A lone arginine stood out at this site on the target, a DUF4232 domain-containing protein from Micrococcaceae. It sat on a strand, in a patch otherwise made of small, hydrophobic and acidic residues. The binder was a nanobody (VHH). All structures and binding outcomes here were computed predictions, with no affinity measurements behind them.

Target sequence: MQDQLGGGAAGSVYRTLRLTNTSEQTCTVEGYPGVSFVDAAGAQIGAPAAREDSAVVPLSVDPGSSVSAVLQQTNAQNYGEQCDLAPAAGLRVYPPGATDSIVLPQELPACSADSIVLMHVGPLQPAY

Starting nanobody: EVQLVESGGGLVQAGGSLRLSCVASGIIDSTPFMAWYRQPPGNERDWVATILRTSTYYADSVKGRFTVSRDNAKNTLYLQMNSLEPEDTATYYCWDLTNNIWGQGTLVTVSS

Predicted structure:
């Protein structure tokens, strides 16, 4: 996972989730990755990322090429007691339509309360 | 593609020690987030320990007795188990959380 410089809003950080086609065949992807916090045992913490309302287009991804999505992460500590803070050890990411996931290391506080949505994710776009 | 093979299980007396190994058949550099789970007979899998790059995490029931480590040159994850108790009896699995790959398990039996 790769941070985006200068992308912070009040209490938020913007990051880039890069998904690379490691297969030998061109694939097509469309939509949003699923993103959630997980603890050290790999269990989901709180609500998954909400989808940002943006244009979704099909993307053709050649072997070795990547697509990316922008992830906005809000500081869990800004929500006080309602957050029910819990330490996250990583982010679980599901490519659109996939049943398999990958987990990216990221040690940050998260909210275990399902009523608080800490993350928003954009649709997959071409990567540079 | 990573495949995981656990070894080192066996029968040990209470208070004894065992060292479990989990050998990866692929390149382990891309798997910074790995864990040990255990499944006691007739029960669900319980989390034991996790190593995330250099950080280590432990379930309360094993803190101070178990140590997780890795040797990237040997593509191997280790679990050193000391002061074993009968309650530690289980099949132990290594789990590559990064890629969601499980090993086949190695049985540990702790007798009283």
């Amino acid at each position: 996972m790769q941070d985006q410089l200068g992308g912070g809003a009040a209490g938020s950080v913007y990051r880039t989730l890069r998904l690379t086609n490691t297969s030998e065949q061109t694939c097509t992807v469309e939509g949003y990755p699923g993103v959630s916090f997980v603890d050290a045992a790999g269990a989901q913490i709180g609500a998954p990322a909400a989808r940002e309302d943006s244009a979704v287009v099909p993307l053709s991804v050649d072997p070795g090429s990547s697509v990316s999505a922008v992830l906005q992460q809000t500081n869990a500590q800004n929500y006080g007691e309602q957050c029910d803070l819990a330490p996250a050890a990583g982010l679980r990411v599901y490519p659109p339509g996939a049943t398999d996931s990958i987990v990216l290391p990221q040690e940050l506080p998260a909210c275990s309360a399902d009523s608080i949505v800490l993350m928003h994710v954009g649709p997959l776009q071409p990567a540079y | 593609e990573v495949q995981l093979v656990e070894s080192g299980g066996g029968l040990v007396q209470a208070g004894g020690s065992l060292r479990l190994s989990c050998v990866a058949s692929g390149i382990i550099d891309s798997t910074p987030f790995m864990a040990w789970y255990r499944q006691p007979p007739g029960n669900e899998r319980d989390w034991v320990a996790t190593i995330l790059r250099t950080s280590t995490y432990y379930a309360d029931s094993v803190k101070g007795r178990f140590t997780v480590s890795r040797d990237n040159a040997k593509n191997t994850l280790y679990l050193q188990m000391n002061s074993l108790e009968p309650e530690d009896t289980a099949t132990y699995y290594c789990w590559d959380l990064t890629n969601n790959i499980w090993g086949q398990g190695t049985l540990v039996t702790v007798s009283s």

Numbering runs sequentially along each chain, without an antibody scheme. In the starting model, binder Y37, W47, T50 and Y57 gathered around the target loop at A40 and A41. Binder F33 and L52 lay against the strands bearing target A89, V103 and P105, while binder S55 and Y57 hydrogen-bonded to target E107.

## Variant 1: L97T and T98D

With L97T and T98D in CDR3, predicted binding was stronger. L97 had only grazed target G42 and V103, whereas T97 hydrogen-bonded to the arginine, target R92, through backbone and side chain. Position 98 moved its backbone pairing from target V103 to S101. The pose shifted too, bringing binder F33 onto target A40 and G42 and taking binder P32 off P105. A polar residue plausibly suited R92, but neither edit was isolated. Both were carried forward.

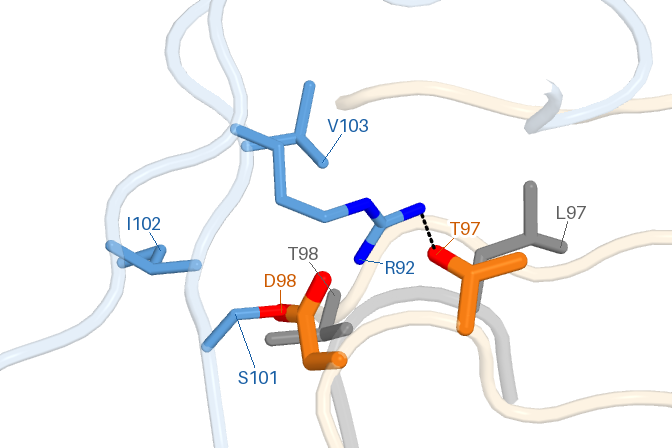
L97T and T98D near target R92, S101 and V103, with the old binder laid onto the new pose, old side chains gray, new ones orange and target residues blue. Throughout, dashed lines are the polar contacts of just the one model drawn; the discussion ignores those that don't recur across predictions.

## Variant 2: L52Y

L52Y in CDR2 ranked far worse than the running best. Leucine had covered target A89, V103 and P105, and the variant could not be placed reliably. Tyrosine may have been too bulky for that hydrophobic patch.

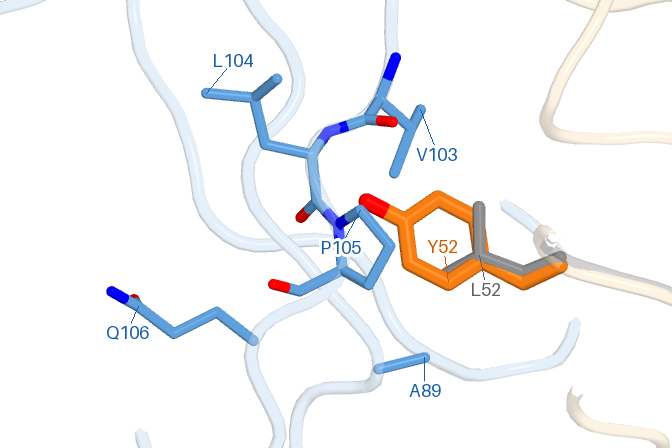
L52Y overlaid on the earlier pose, near target A89, V103 and P105.

## Variant 3: F33G

The predicted effect of F33G in CDR1 was strongly negative. The ring had rested on target A40, G42 and V103, spanning loop and strand. Removing it probably emptied that space, and no dependable binding mode remained.

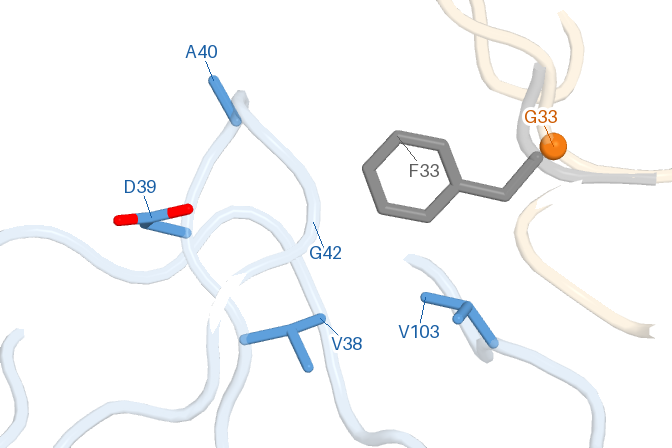
F33G overlaid on the earlier pose, near target A40, G42 and V103.

## Variant 4: F33A and R53D

Pairing F33A with R53D in CDR2 made predicted binding much weaker, and the pose became uncertain. Alanine could hardly replace the ring, while aspartate removed the long side chain lying on target P105. Either edit could have contributed.

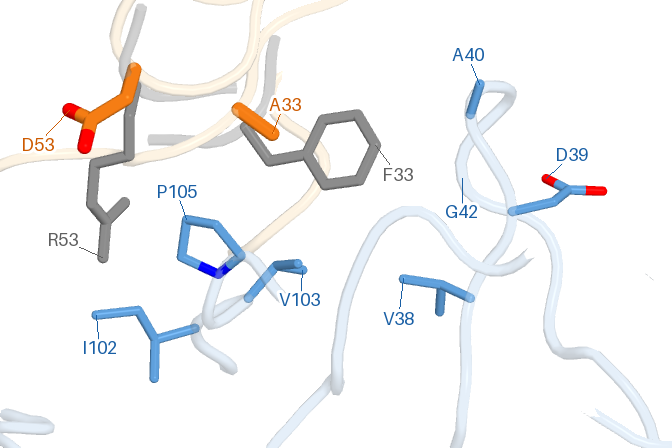
F33A and R53D overlaid on the earlier pose, near target G42, V103 and P105.

## Variant 5: L52V and S55T

L52V with S55T, both in CDR2, ranked far worse and gave no trustworthy pose. S55 had by then only brushed target E107, so valine's shorter reach toward target A89, V103 and P105 seemed the likelier cause.

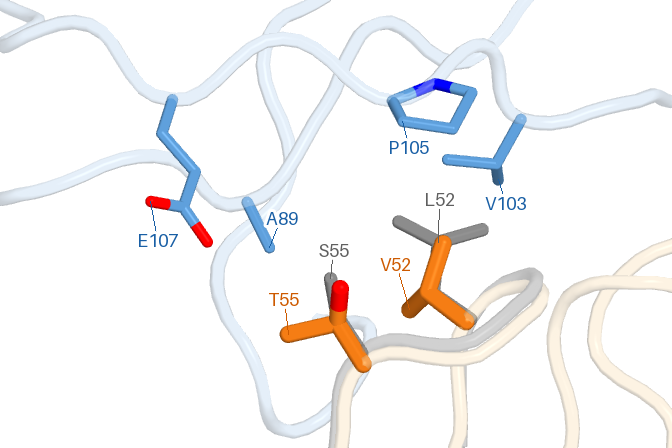
L52V and S55T overlaid on the earlier pose, near target V103, P105 and E107.

## Variant 6: F33L

F33L left predicted binding much weaker, with no reliable placement. Leucine kept the hydrophobic character, so the surface around target G42 and V103 apparently also needed the size or flat face of phenylalanine.

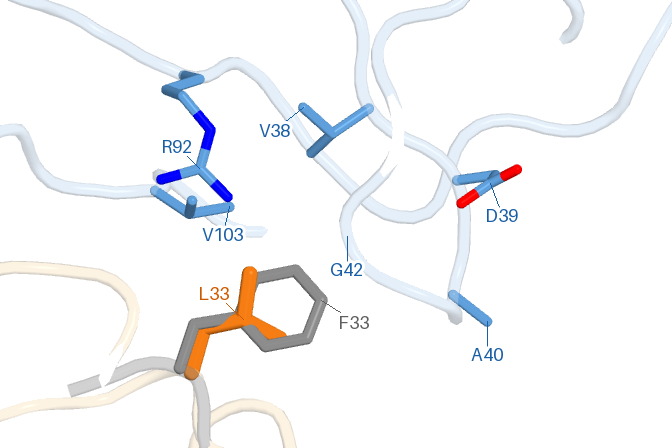
F33L overlaid on the earlier pose, near target A40, G42 and V103.

## Variant 7: T97E

For T97E, the predicted effect was negative. Glutamate replaced threonine's hydrogen bonds to target R92 with a salt bridge, but binder D98 lost its hold on target S101 and binder F33 left A40. Accommodating the longer side chain may have cost more than the charge pair returned.

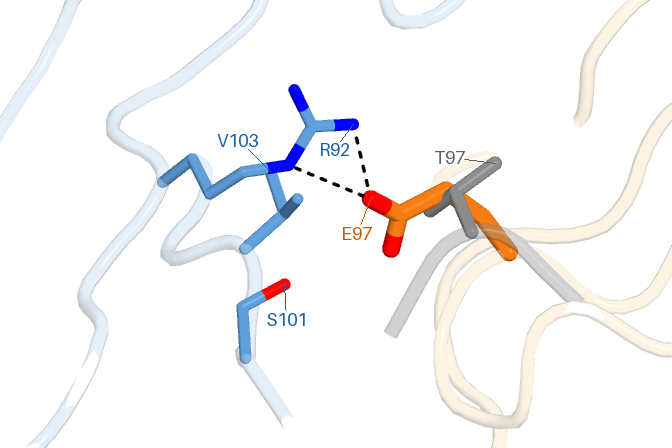
T97E near target R92, S101 and V103.

## Variant 8: D98N and N99R

D98N with N99R in CDR3 ranked better. N98 kept the backbone pairing with target S101 and added further hydrogen bonding there, while binder W95 settled against target G42. Position 99 only skimmed target D100, before and after. An amide can donate hydrogen bonds, and both edits made the loop's charge more positive near D100, so either might have helped. This became the running best.

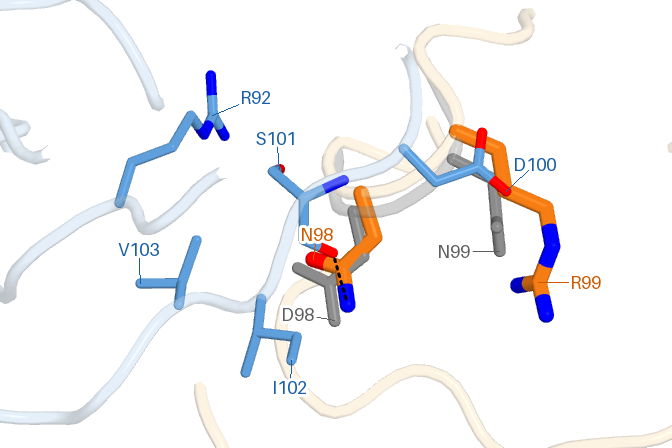
D98N and N99R near target R92, D100 and S101.

## Variant 9: F33S and L52F

Predicted binding was far weaker with F33S and L52F, and no convincing pose emerged. Both original residues had touched target V103. A ring at 52 did not make up for the one lost at 33, and may have added crowding.

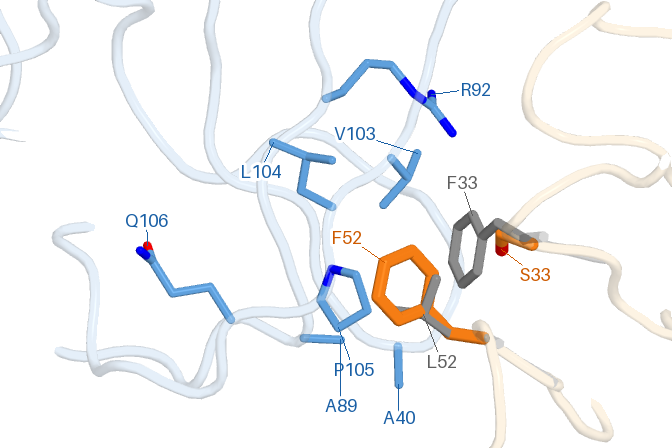
F33S and L52F overlaid on the earlier pose, near target A89, V103 and P105.

## Variant 10: R53K and Y57H

The CDR2 pair R53K and Y57H ranked far worse, leaving the pose in doubt. R53 had leaned on target P105, and Y57 had covered target A40, A89 and E107 while hydrogen-bonding to the glutamate. Histidine's shorter reach was a plausible cause, though it was not tested alone.

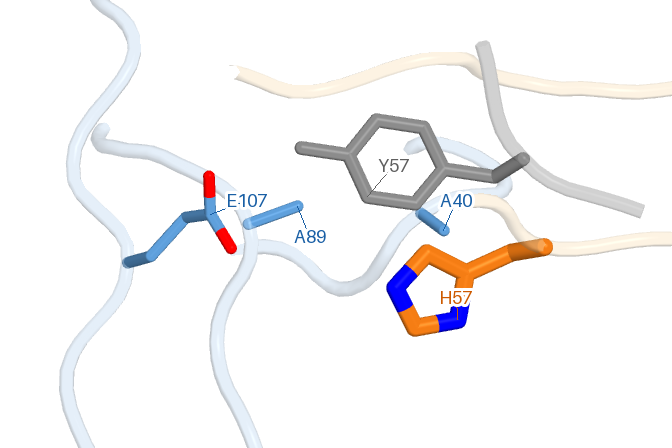
Y57H near target A40, A89 and E107.

## Variant 11: T50D

T50D in CDR2 had a strongly negative predicted effect. Threonine had hydrogen-bonded to the backbone of target A40, and the variant found no dependable pose. Burying a carboxylate against this loop was probably costly.

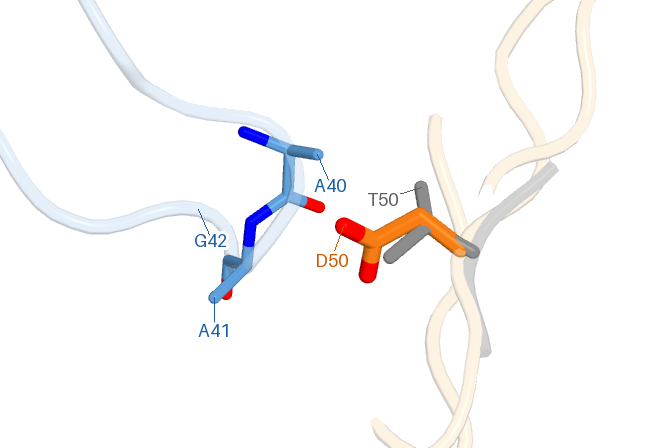
T50D overlaid on the earlier pose, near target A40, A41 and G42.

## Variant 12: L52Y and N98K

Combining L52Y with N98K gave much weaker predicted binding and no reliable pose. Lysine removed the amide beside target S101, but L52Y had already done similar damage alone, so little could be learned about position 98.

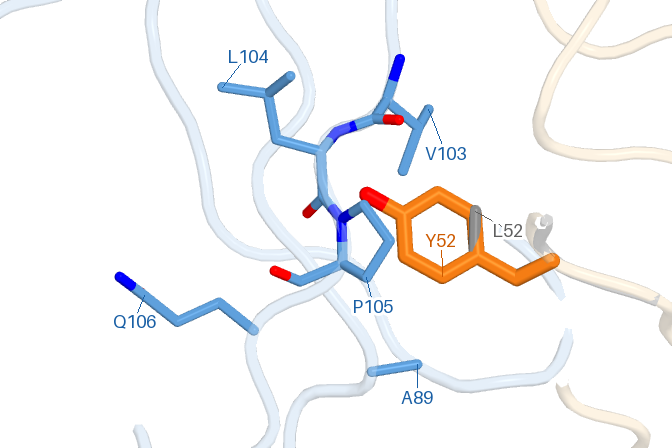
L52Y overlaid on the earlier pose, near target A89, V103 and P105.

## Variant 13: F33W

F33W ranked far worse, and its placement was uncertain. Phenylalanine had fitted against target G42 and V103, where the larger indole may have lacked room. Aromatic character alone did not appear sufficient.

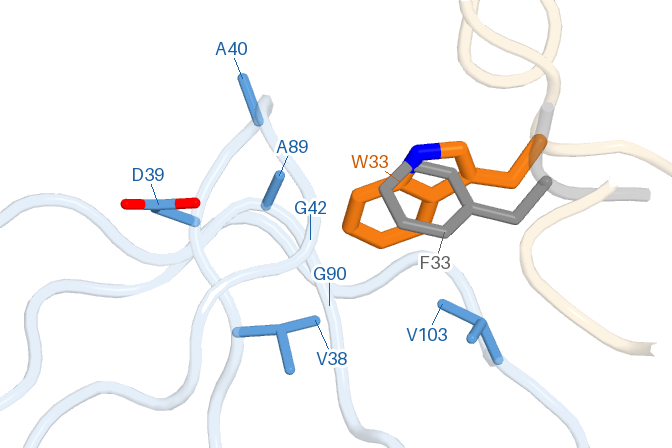
F33W near target V38, G42 and V103.

## Variant 14: N98Q and R99D

The predicted effect of N98Q with R99D was sharply negative, with no credible pose. Glutamine's extra length may have spoiled the hydrogen bonding to target S101, or aspartate may have been repelled by target D100.

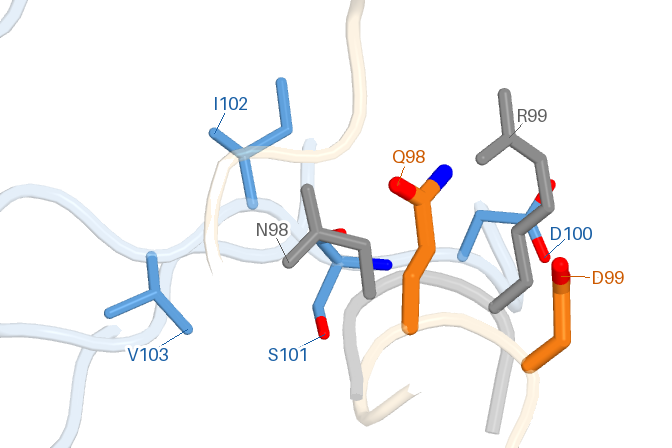
N98Q and R99D near target D100 and S101.

## Variant 15: R53M and W95L

With R53M and the CDR3 edit W95L, predicted binding was much weaker. R53 had touched target P105 and W95 had covered target G42, but the variant could not be positioned reliably. Glycine leaves backbone exposed, which a broad ring may cover better than leucine, though this pair could not establish that.

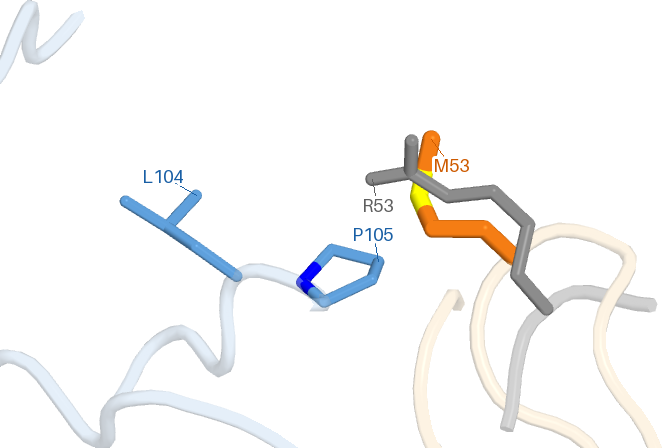
R53M near target L104 and P105.

## Variant 16: S55N

S55N ranked better. Serine no longer had a steady target contact, whereas asparagine reached just far enough to brush target P105 and E107. Such light contact did not clearly explain the gain. The edit joined the running best.

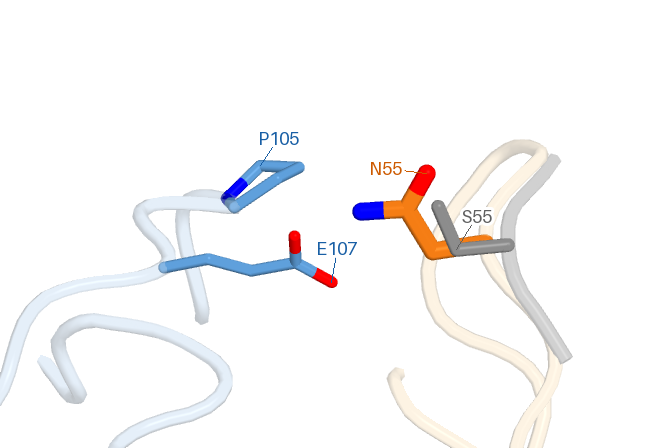
S55N near target P105 and E107.

## Variant 17: F33Y and T97I

F33Y with T97I made predicted binding weaker. Tyrosine kept the ring's contact with target V38 and V103 and added hydrogen bonds to the backbone of D39 and G42. Isoleucine rested on target G42 but gave up the bonds to R92, and binder N98 lost part of its bonding to target S101. The CDR3 losses may have outweighed the gains, leaving tyrosine's own effect unknown.

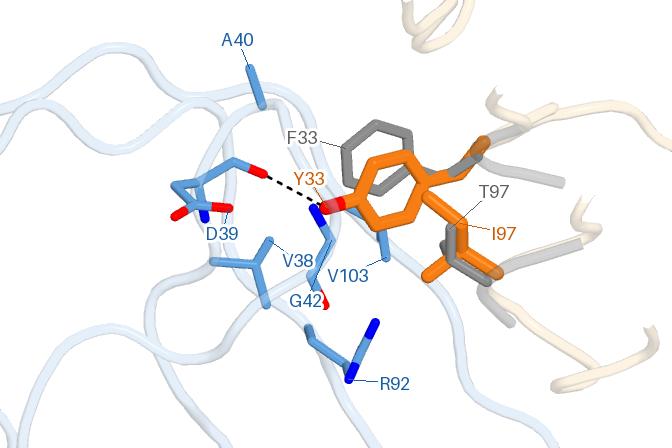
F33Y and T97I near target D39, G42, R92 and V103.

## Variant 18: Y57K

Y57K ranked far worse and yielded no trustworthy pose. Lysine could in principle pair with target E107, but it lacked the ring that had covered target A40 and A89. Opposite charge apparently could not replace that fit.

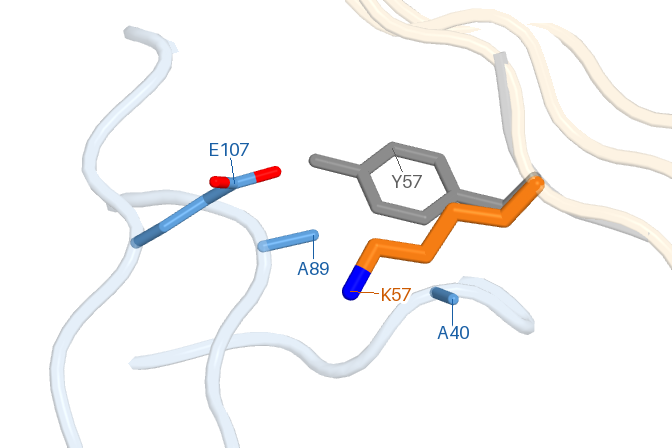
Y57K overlaid on the earlier pose, near target A40, A89 and E107.

## Variant 19: T31N and R53M

T31N in CDR1 with R53M left predicted binding about the same, and neither edit was kept. Position 31 made no steady contact either way, and methionine lay on target P105 as arginine had. Binder F33 gained contact with target R92, while binder N98 lost some bonding to S101. Methionine's tolerance here pointed to W95L as the likelier problem in variant 15.

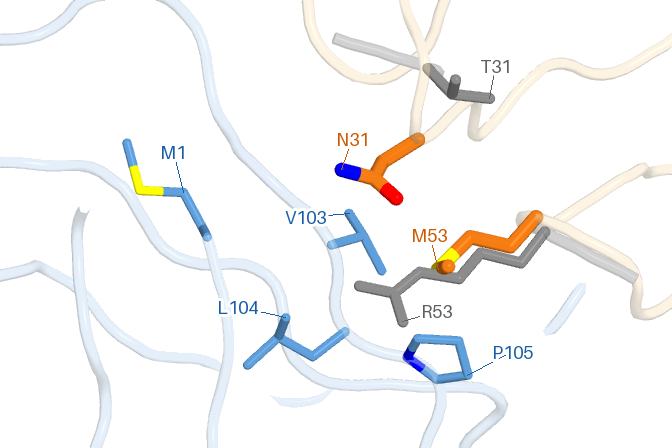
T31N and R53M near target V103, L104 and P105.

## What the target wanted

The overall best was variant 16, carrying S55N, L97T, T98N and N99R relative to the start. It ranked far better than the starting nanobody, although its predicted interface was only moderately confident.

Final nanobody: EVQLVESGGGLVQAGGSLRLSCVASGIIDSTPFMAWYRQPPGNERDWVATILRTNTYYADSVKGRFTVSRDNAKNTLYLQMNSLEPEDTATYYCWDTNRNIWGQGTLVTVSS

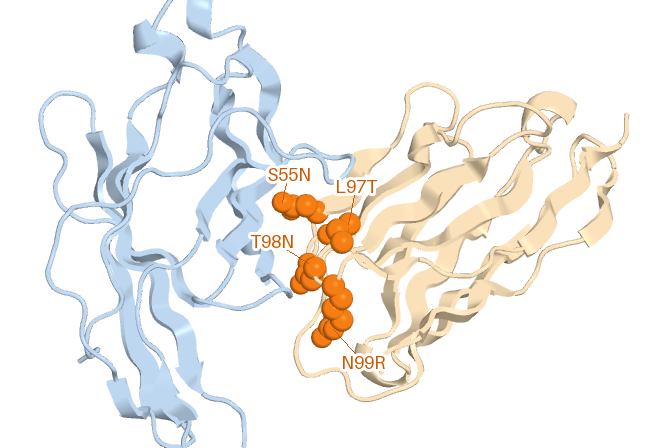
The final complex, with the target pale blue, the binder pale orange and side chains that differ from the start as orange spheres.

The predictions favored a closely fitted hydrophobic center: binder F33 against target V38, G42 and V103, L52 against V103 and P105, and Y57 across A40 and A89 with its hydroxyl available to E107. The target's A40 to G42 loop was held by a small, neutral T50 and by binder Y37, W47 and W95, although Y37 and W47 were never varied.

Beside that center, the predictions favored short, uncharged polar side chains: binder T97 for target R92, N98 for S101, and N55 near P105 and E107. Arginine at binder 99 suited the neighborhood of target D100 but was never isolated, and binder 53 appeared to accept either long side chain, arginine or methionine, over P105.

They argued against shrinking F33 or enlarging it to tryptophan, resizing L52, and removing the tyrosine at 57. They also disfavored introducing charge at binder 50, 57 or 97, even where an opposite charge lay nearby on the target.